# Designing a minibinder for ribosome-binding factor A

The target is ribosome-binding factor A from Bacillota.

Target sequence: MSELRVRKMQEFIKQEVGNMLLRELKDPRLGFVTVTGVKLTGDLREATVYVSLFGQEEERKESLMVLNKSKGFIRKELGTRLKVYYTPEISFEEDKSLDYGMHIEGLLKKIHEEDGNGN

Starting binder: EEEEEEDEDEEEERRRRLNARFQELLLQVILLTNFALEKKIISKEQAERAFEQVFPGRDPNFFDISPKERIRKARKLLRLLVKLAEAALQ

Backbone model:
């Protein structure tokens, strides 16, 4: 399977699951969530969806539990959109590769630029 | 006919870009808020008040509004959180 096809499928899953999490899961225990990446196995059978979760550690753990309890629903909805023979099994993991300190410095820099334009 | 197809592709690409921009702004909101809460720069009450000013009542239909309006609301929330964090760090 070509690496381009795997990357295109990973990006499609990222976009569609990201929208599903924002629009279709209405569990009040689930805070704001966004998809930061998708890792698809080479056989296209398993997709790990990495997420960033709002809140402190306890709230993030609860949000992750809610997401994984909902993975069957998400996989079914993804299947209607992908139009493939086999929809990948879905699992959710918190993206722990993001360093808040280093990310905050970059975030403040971007906001400084916008404030300079927008007043 | 061919112009119509190109217009639909351009519109689909624009919608995709706007949705991706909204998700990136939401990621920045999440990261900043989590950092500020973890470092006790802001209280949980301050974060909730900021969210209420931009997303009042957690309207279940909020994410059905236009992509451009979602971006505007996300940017407004981000600016509010930055101001709270900057004030706390001084």
């Amino acid at each position: 399977m070509s690496e381009l096809r795997v990357r295109k499928m990973q990006e499609f899953i990222k976009q569609e699951v990201g929208n599903m999490l924002l629009r279709e899961l209405k569990d009040p225990r689930l805070g704001f969530v966004t998809v930061t990446g998708v890792k698809l196995t080479g056989d296209l059978r398993e997709a790990t969806v990495y997420v960033s979760l709002f809140g402190q550690e306890e709230e993030r753990k609860e949000s992750l539990m809610v997401l994984n309890k909902s993975k069957g629903f998400i996989r079914k909805e993804l299947g209607t959109r992908l139009k493939v023979y086999y929809t990948p099994e879905i699992s959710f993991e918190e993206d722990k590769s993001l360093d808040y300190g280093m990310h905050i410095e970059g975030l403040l820099k971007k906001i400084h630029e916008e404030d300079g334009n927008g007043n | 006919e061919e112009e119509e197809e190109e217009d639909e592709d351009e519109e689909e690409e624009r919608r995709r870009r706007l949705n991706a921009r909204f998700q990136e702004l939401l990621l920045q909101v999440i990261l900043l808020t989590n950092f500020a809460l973890e470092k006790k720069i802001i209280s949980k009450e301050q974060a909730e008040r900021a969210f209420e000013q931009v997303f009042p009542g957690r309207d279940p239909n909020f994410f059905d509004i236009s992509p451009k309006e979602r971006i505007r609301k996300a940017r407004k929330l981000l600016r509010l959180l930055v101001k709270l964090a900057e004030a706390a760090l001084q």

Every structure and binding outcome here comes from computation, not experiment.

## Step 1

Q: Is the binder predicted to bind worse after Q23R+L26V+L27P+L78I than its parent, the starting design?

A: Yes, it is predicted to bind worse. In the parent, Q23 hydrogen-bonds to target N19, and the leucines all pack against the target, L27 against T34 and T36. The variant cannot be placed reliably. Proline is a likely culprit, since it tends to break helices and here lands inside helix 1.

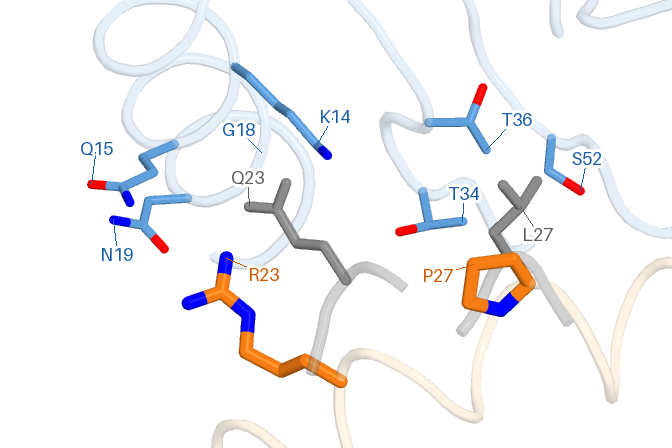
L27P and Q23R near target N19, T34 and T36, with old side chains gray, new ones orange and target residues blue. These views use one predicted model apiece and draw its polar contacts as dashes; the text follows the consensus of the predictions, so the two can differ.

## Step 2

Q: Would you expect K44Q+F63R to help this binder engage the target?

A: No, predicted engagement seems unaffected, so the parent stays. In helix 2, Q44 still touches target E59 but gives up the salt bridge. In helix 3, position 63 trades target L22 for R23. New packing on target F54 and G55 may offset any losses.

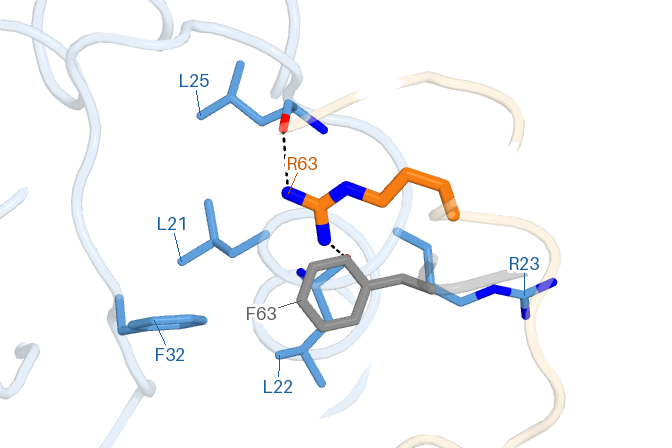
F63R beside target L22, R23 and F32.

## Step 3

Q: Is N34F+R70Y positive, negative or null for predicted affinity?

A: Strongly negative, most likely, and no dependable pose emerges. The parent's N34, in helix 1, hydrogen-bonds to the backbone of target L53 and G55, which a phenylalanine side chain cannot do. That loss plausibly outweighs any relief from removing binder R70's positive charge near target R23.

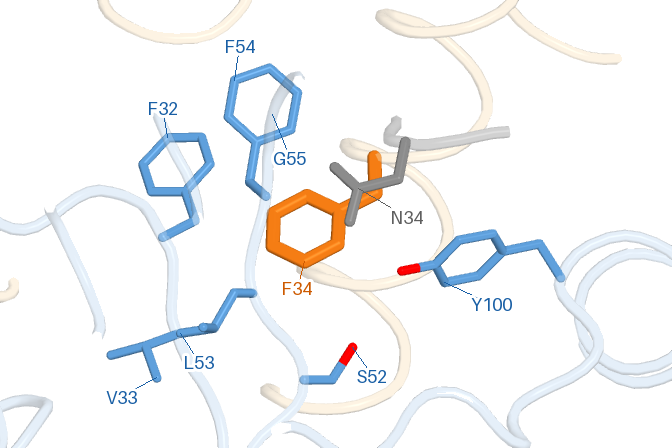
N34F beside target L53, F54 and G55.

## Step 4

Q: Suppose Q28K+F63K were present. Would the modelled binder become a poorer one?

A: No, it is predicted to be about as good as before, and the parent stays. Binder position 28 lets go of target L107, while K63 leaves target L22 to sit against the like-charged K26. Neither original contact appears essential.

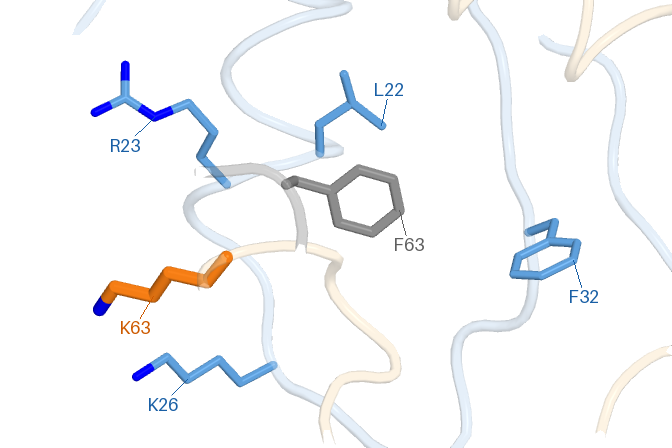
F63K near target L22, R23 and K26.

## Step 5

Q: Is predicted binding worse after Q23E+L32G+F63Y?

A: Yes, it is predicted to be worse, with no clear bound arrangement. In the parent, Q23 hydrogen-bonds to target N19, L32 rests on target I104, and F63 on target L22. Glycine removes a hydrophobic side chain and may loosen helix 1, though the other substitutions could contribute.

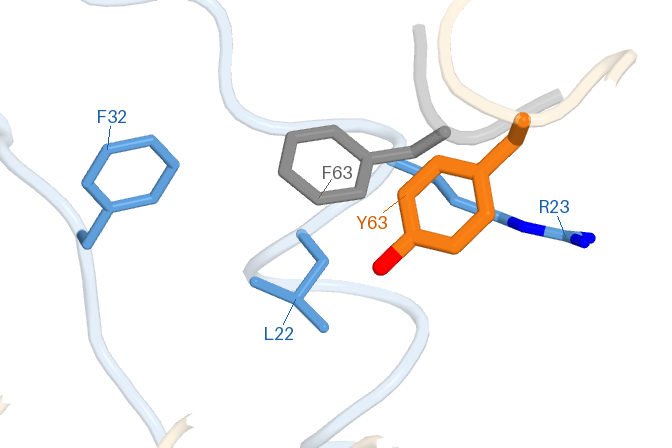
F63Y, overlaid on the parent's pose, near target L22, R23 and F32.

## Step 6

Q: Would you expect N19D+T33A to help engagement?

A: Yes, it is predicted to help, and this variant becomes the parent. Both sites lie in helix 1. Binder N19 only grazes the target's own N19, whereas D19 hydrogen-bonds to it as binder Q23's bond disappears. A33 keeps threonine's contact with target F54, and alanine generally suits helices better. Either substitution could explain the gain.

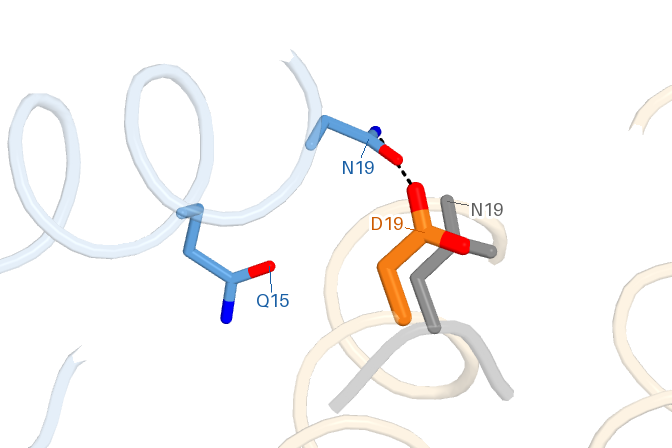
N19D beside target Q15 and N19.

## Step 7

Q: How does Q28I+R58V+V82E rate for predicted affinity: positive, negative or null?

A: Strongly negative, most likely, and the binder's placement becomes uncertain. In the parent, Q28 touches target L107, loop residue R58 hydrogen-bonds to the backbone of target L30, and V82 in helix 4 meets target L108 and I111. Putting a charge against that hydrophobic pair may be especially costly.

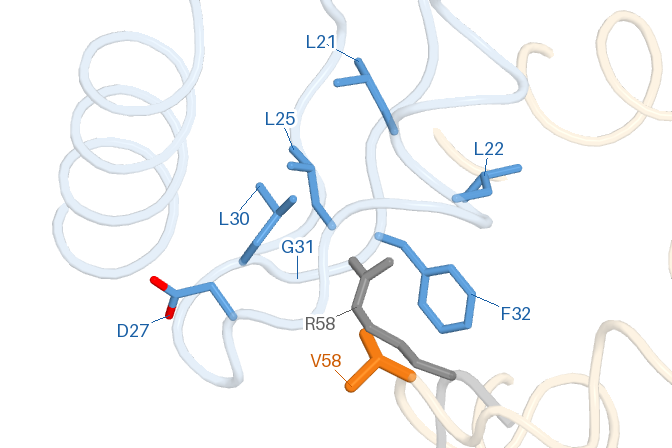
R58V near target L30, G31 and F32.

## Step 8

Q: With K44Q+D59A+V82T in place, would you expect a poorer binder?

A: No, the prediction is a better one, and all three substitutions carry forward. Q44 exchanges the salt bridge to target E59 for packing on E59 and F54 and a hydrogen bond to Q56's backbone. A59 removes a charge with no steady partner, while T82 slips away from target L108 and I111. K44Q also appears in the neutral step 2, so it cannot simply take the credit.

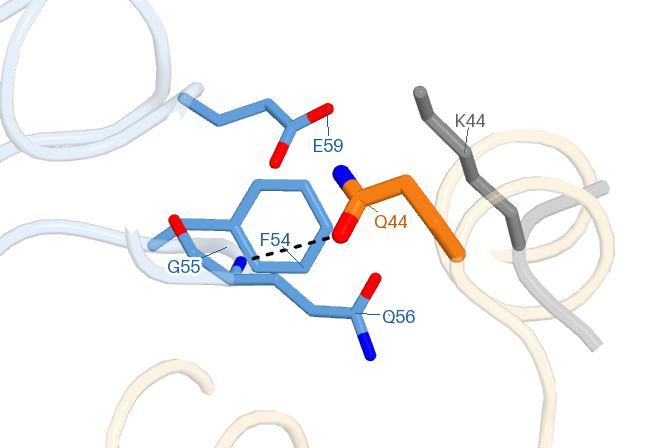
K44Q beside target F54, Q56 and E59.

## Step 9

Q: Does A20I+F22L+A47Q+E86W leave predicted binding worse than the parent's?

A: Yes, it is predicted to bind far worse. Yet I20 still skims target Q15, L22 still meets target L22, Q47 stays on target F54, and W86 finds no lasting partner. Elsewhere, hydrogen bonds to target Q15 and N19 vanish while other contacts form. The contacts do not explain so large a drop.

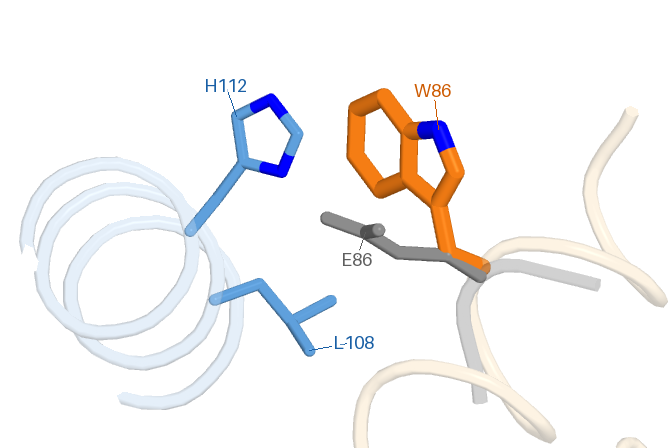
E86W near target L108 and H112.

## Step 10

Q: Would you expect D19Q+A20L+I30L+P60V to help the binder engage?

A: No, it is predicted to hinder engagement. Q19 preserves the hydrogen bond to target N19, L20 gains packing on target Q15, and V60 loses only a glancing contact. In helix 1, L30 shifts from target S52 toward T34, while binder N34 and Q44 lose their packing on target F54. A disturbed fit around that strand may be responsible.

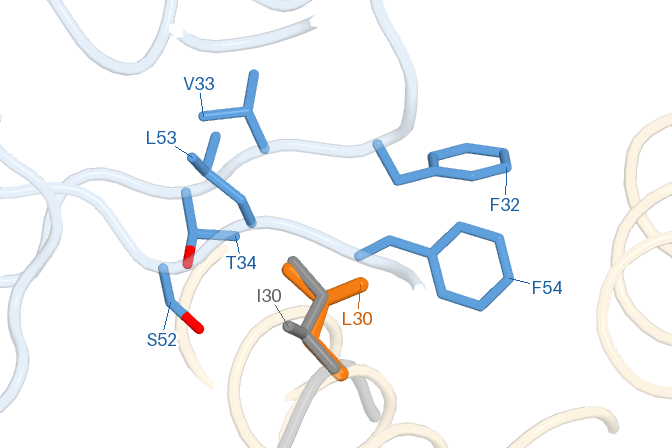
I30L among target F32, T34, S52 and F54.

## Step 11

Q: Is E3M+E4A+F62M+R70L positive, negative or null for computed affinity?

A: Positive, most likely, and this becomes the parent. Where R70 has no steady contact, L70 settles against target L22, pairing hydrophobic side chains. In helix 3, M62 keeps target F32 but releases L22, and neighboring binder F63 gains a backbone hydrogen bond to target R23. Binder positions 3 and 4 make no lasting contact before or after, so any effect there is probably indirect.

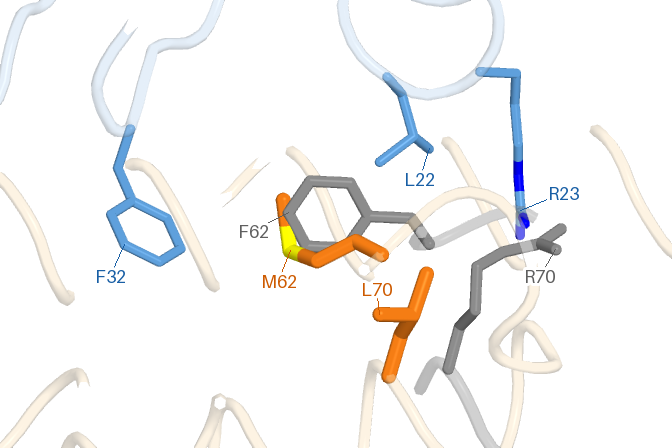
F62M and R70L near target L22, R23 and F32.

## Step 12

Q: Suppose the parent gains A20L+R58G. Would it be a poorer binder in the model?

A: No, it is predicted to be better, and both substitutions stay. L20 reaches target Q15, which alanine does not hold. G58 gives up arginine's packing on target P28, but binder A59 now meets target G31. Glycine may let the loop settle closer, though the two effects are not separated.

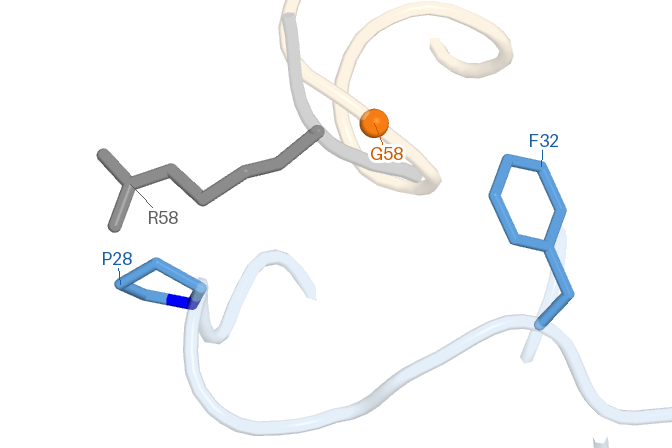
R58G near target P28 and F32.

## Step 13

Q: Is the binder predicted to be worse after L31R+E38K?

A: No, predicted binding is about the same, so the parent stands. Along helix 1, position 31 moves from target Y100 to L98 and M102, and K38 adds a salt bridge to target D99. Exposed salt bridges often yield little because water competes for the charges, which may apply here.

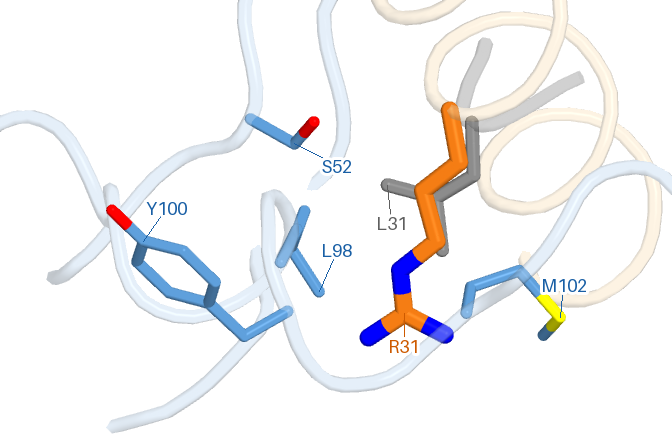
L31R near target L98, Y100 and M102.

## Step 14

Q: Would you expect F22Y+N34D+F63I+L70T to improve engagement?

A: No, it is predicted to hinder it severely. D34 forms a salt bridge with target R60 but loses the backbone hydrogen bonds to L53 and G55, perhaps because aspartate lacks asparagine's donor group. I63 gives up contacts with target R23, E24 and K26. T70 loses target L22, although Y22 retains it. Several losses probably add up.

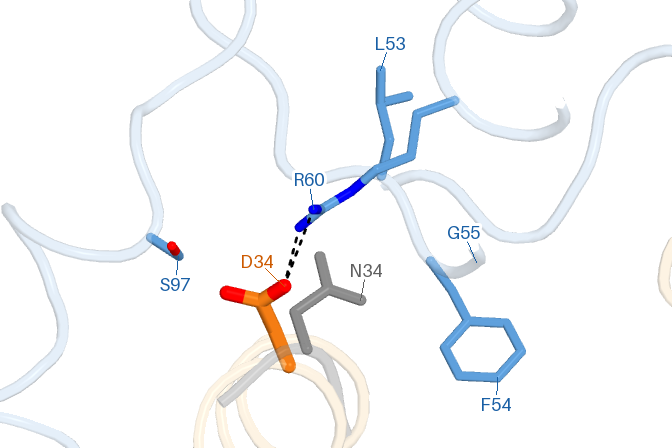
N34D beside target L53, G55 and R60.

## Step 15

Q: Does D19S+I30L rate as positive, negative or null for predicted affinity?

A: Strongly negative, most likely. In this parent, D19 packs against target L22 and forms a salt bridge with R23, and the shorter, neutral serine does neither. L30 keeps most of isoleucine's partners but loses target L53. Both variants containing I30L fare worse, hinting that branching matters here, though neither isolates it.

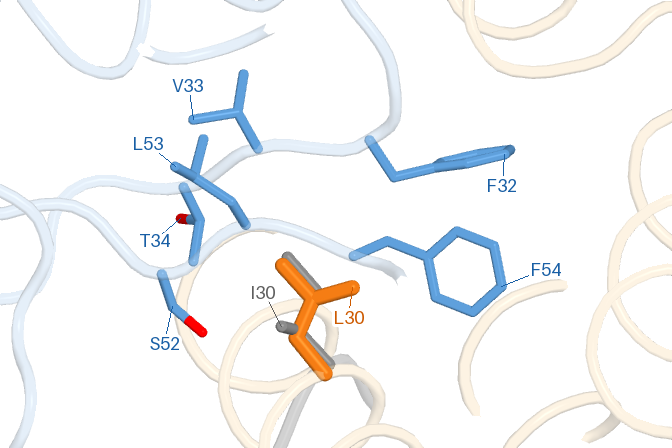
I30L beside target V33, S52, L53 and F54.

## Step 16

Q: Suppose I30W+A47M+A59Y were present. Would you expect a poorer binder?

A: Yes, a far poorer one is predicted, without a trustworthy pose. In the parent, I30 nestles among target F32, V33 and S52 through F54, A47 touches target F54, and A59 lies against target G31 and F32. Every replacement is larger, so crowding is a plausible cause.

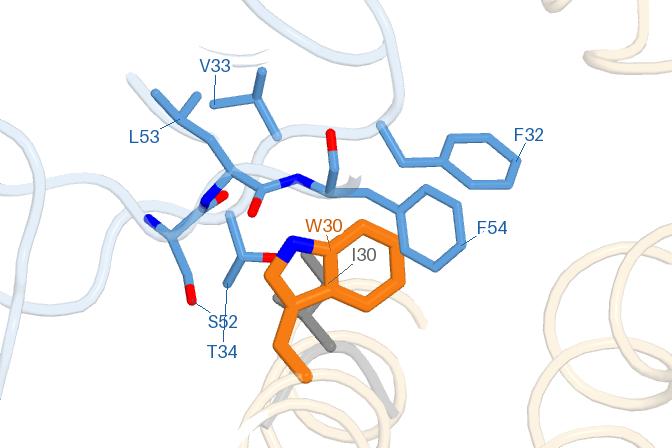
I30W near target F32, V33, S52 and F54.

## The resulting binder

The best design comes from step 12 and carries E3M+E4A+N19D+A20L+T33A+K44Q+R58G+D59A+F62M+R70L+V82T. It is predicted to bind far better than the start, with a confidently modelled interface.

Final sequence: EEMAEEDEDEEEERRRRLDLRFQELLLQVILLANFALEKKIISQEQAERAFEQVFPGGAPNMFDISPKELIRKARKLLRLLTKLAEAALQ

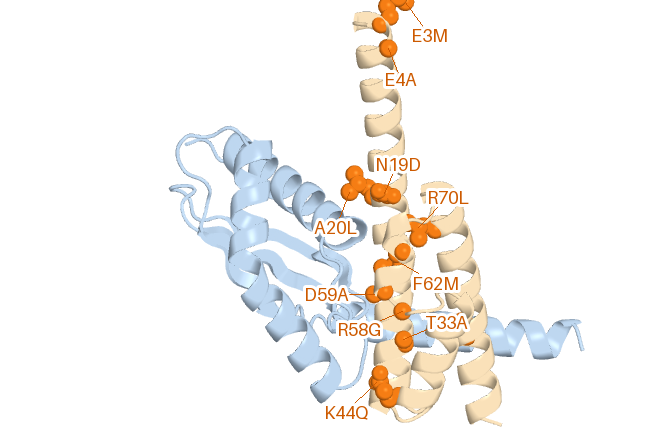
The whole final complex, with the target pale blue, the binder pale orange and side chains that differ from the start as orange spheres.

## What this target wants

The predictions favor close hydrophobic packing around target F32 and F54. Binder I30 and F51 touch both, supported by F55, M62 and small alanines at 33, 47 and 59. Binder F22, M62 and L70 cover target L22, while binder L31, L32 and F35 meet the target helix around Y100 and I104.

Around this core, the favored polar groups are binder N34 and Q44, whose amides hydrogen-bond to the target backbone at L53, G55 and Q56, and an acidic D19 facing target R23. Leucine at binder position 20 and glycine at 58 are favored as a pair.

Because every step combines substitutions, individual preferences remain inferences. With that caution, the predictions argue against proline or glycine within the binding stretch of helix 1, replacing I30 or N34, adding bulk at 47 and 59, and placing a negative charge against target L108 and I111.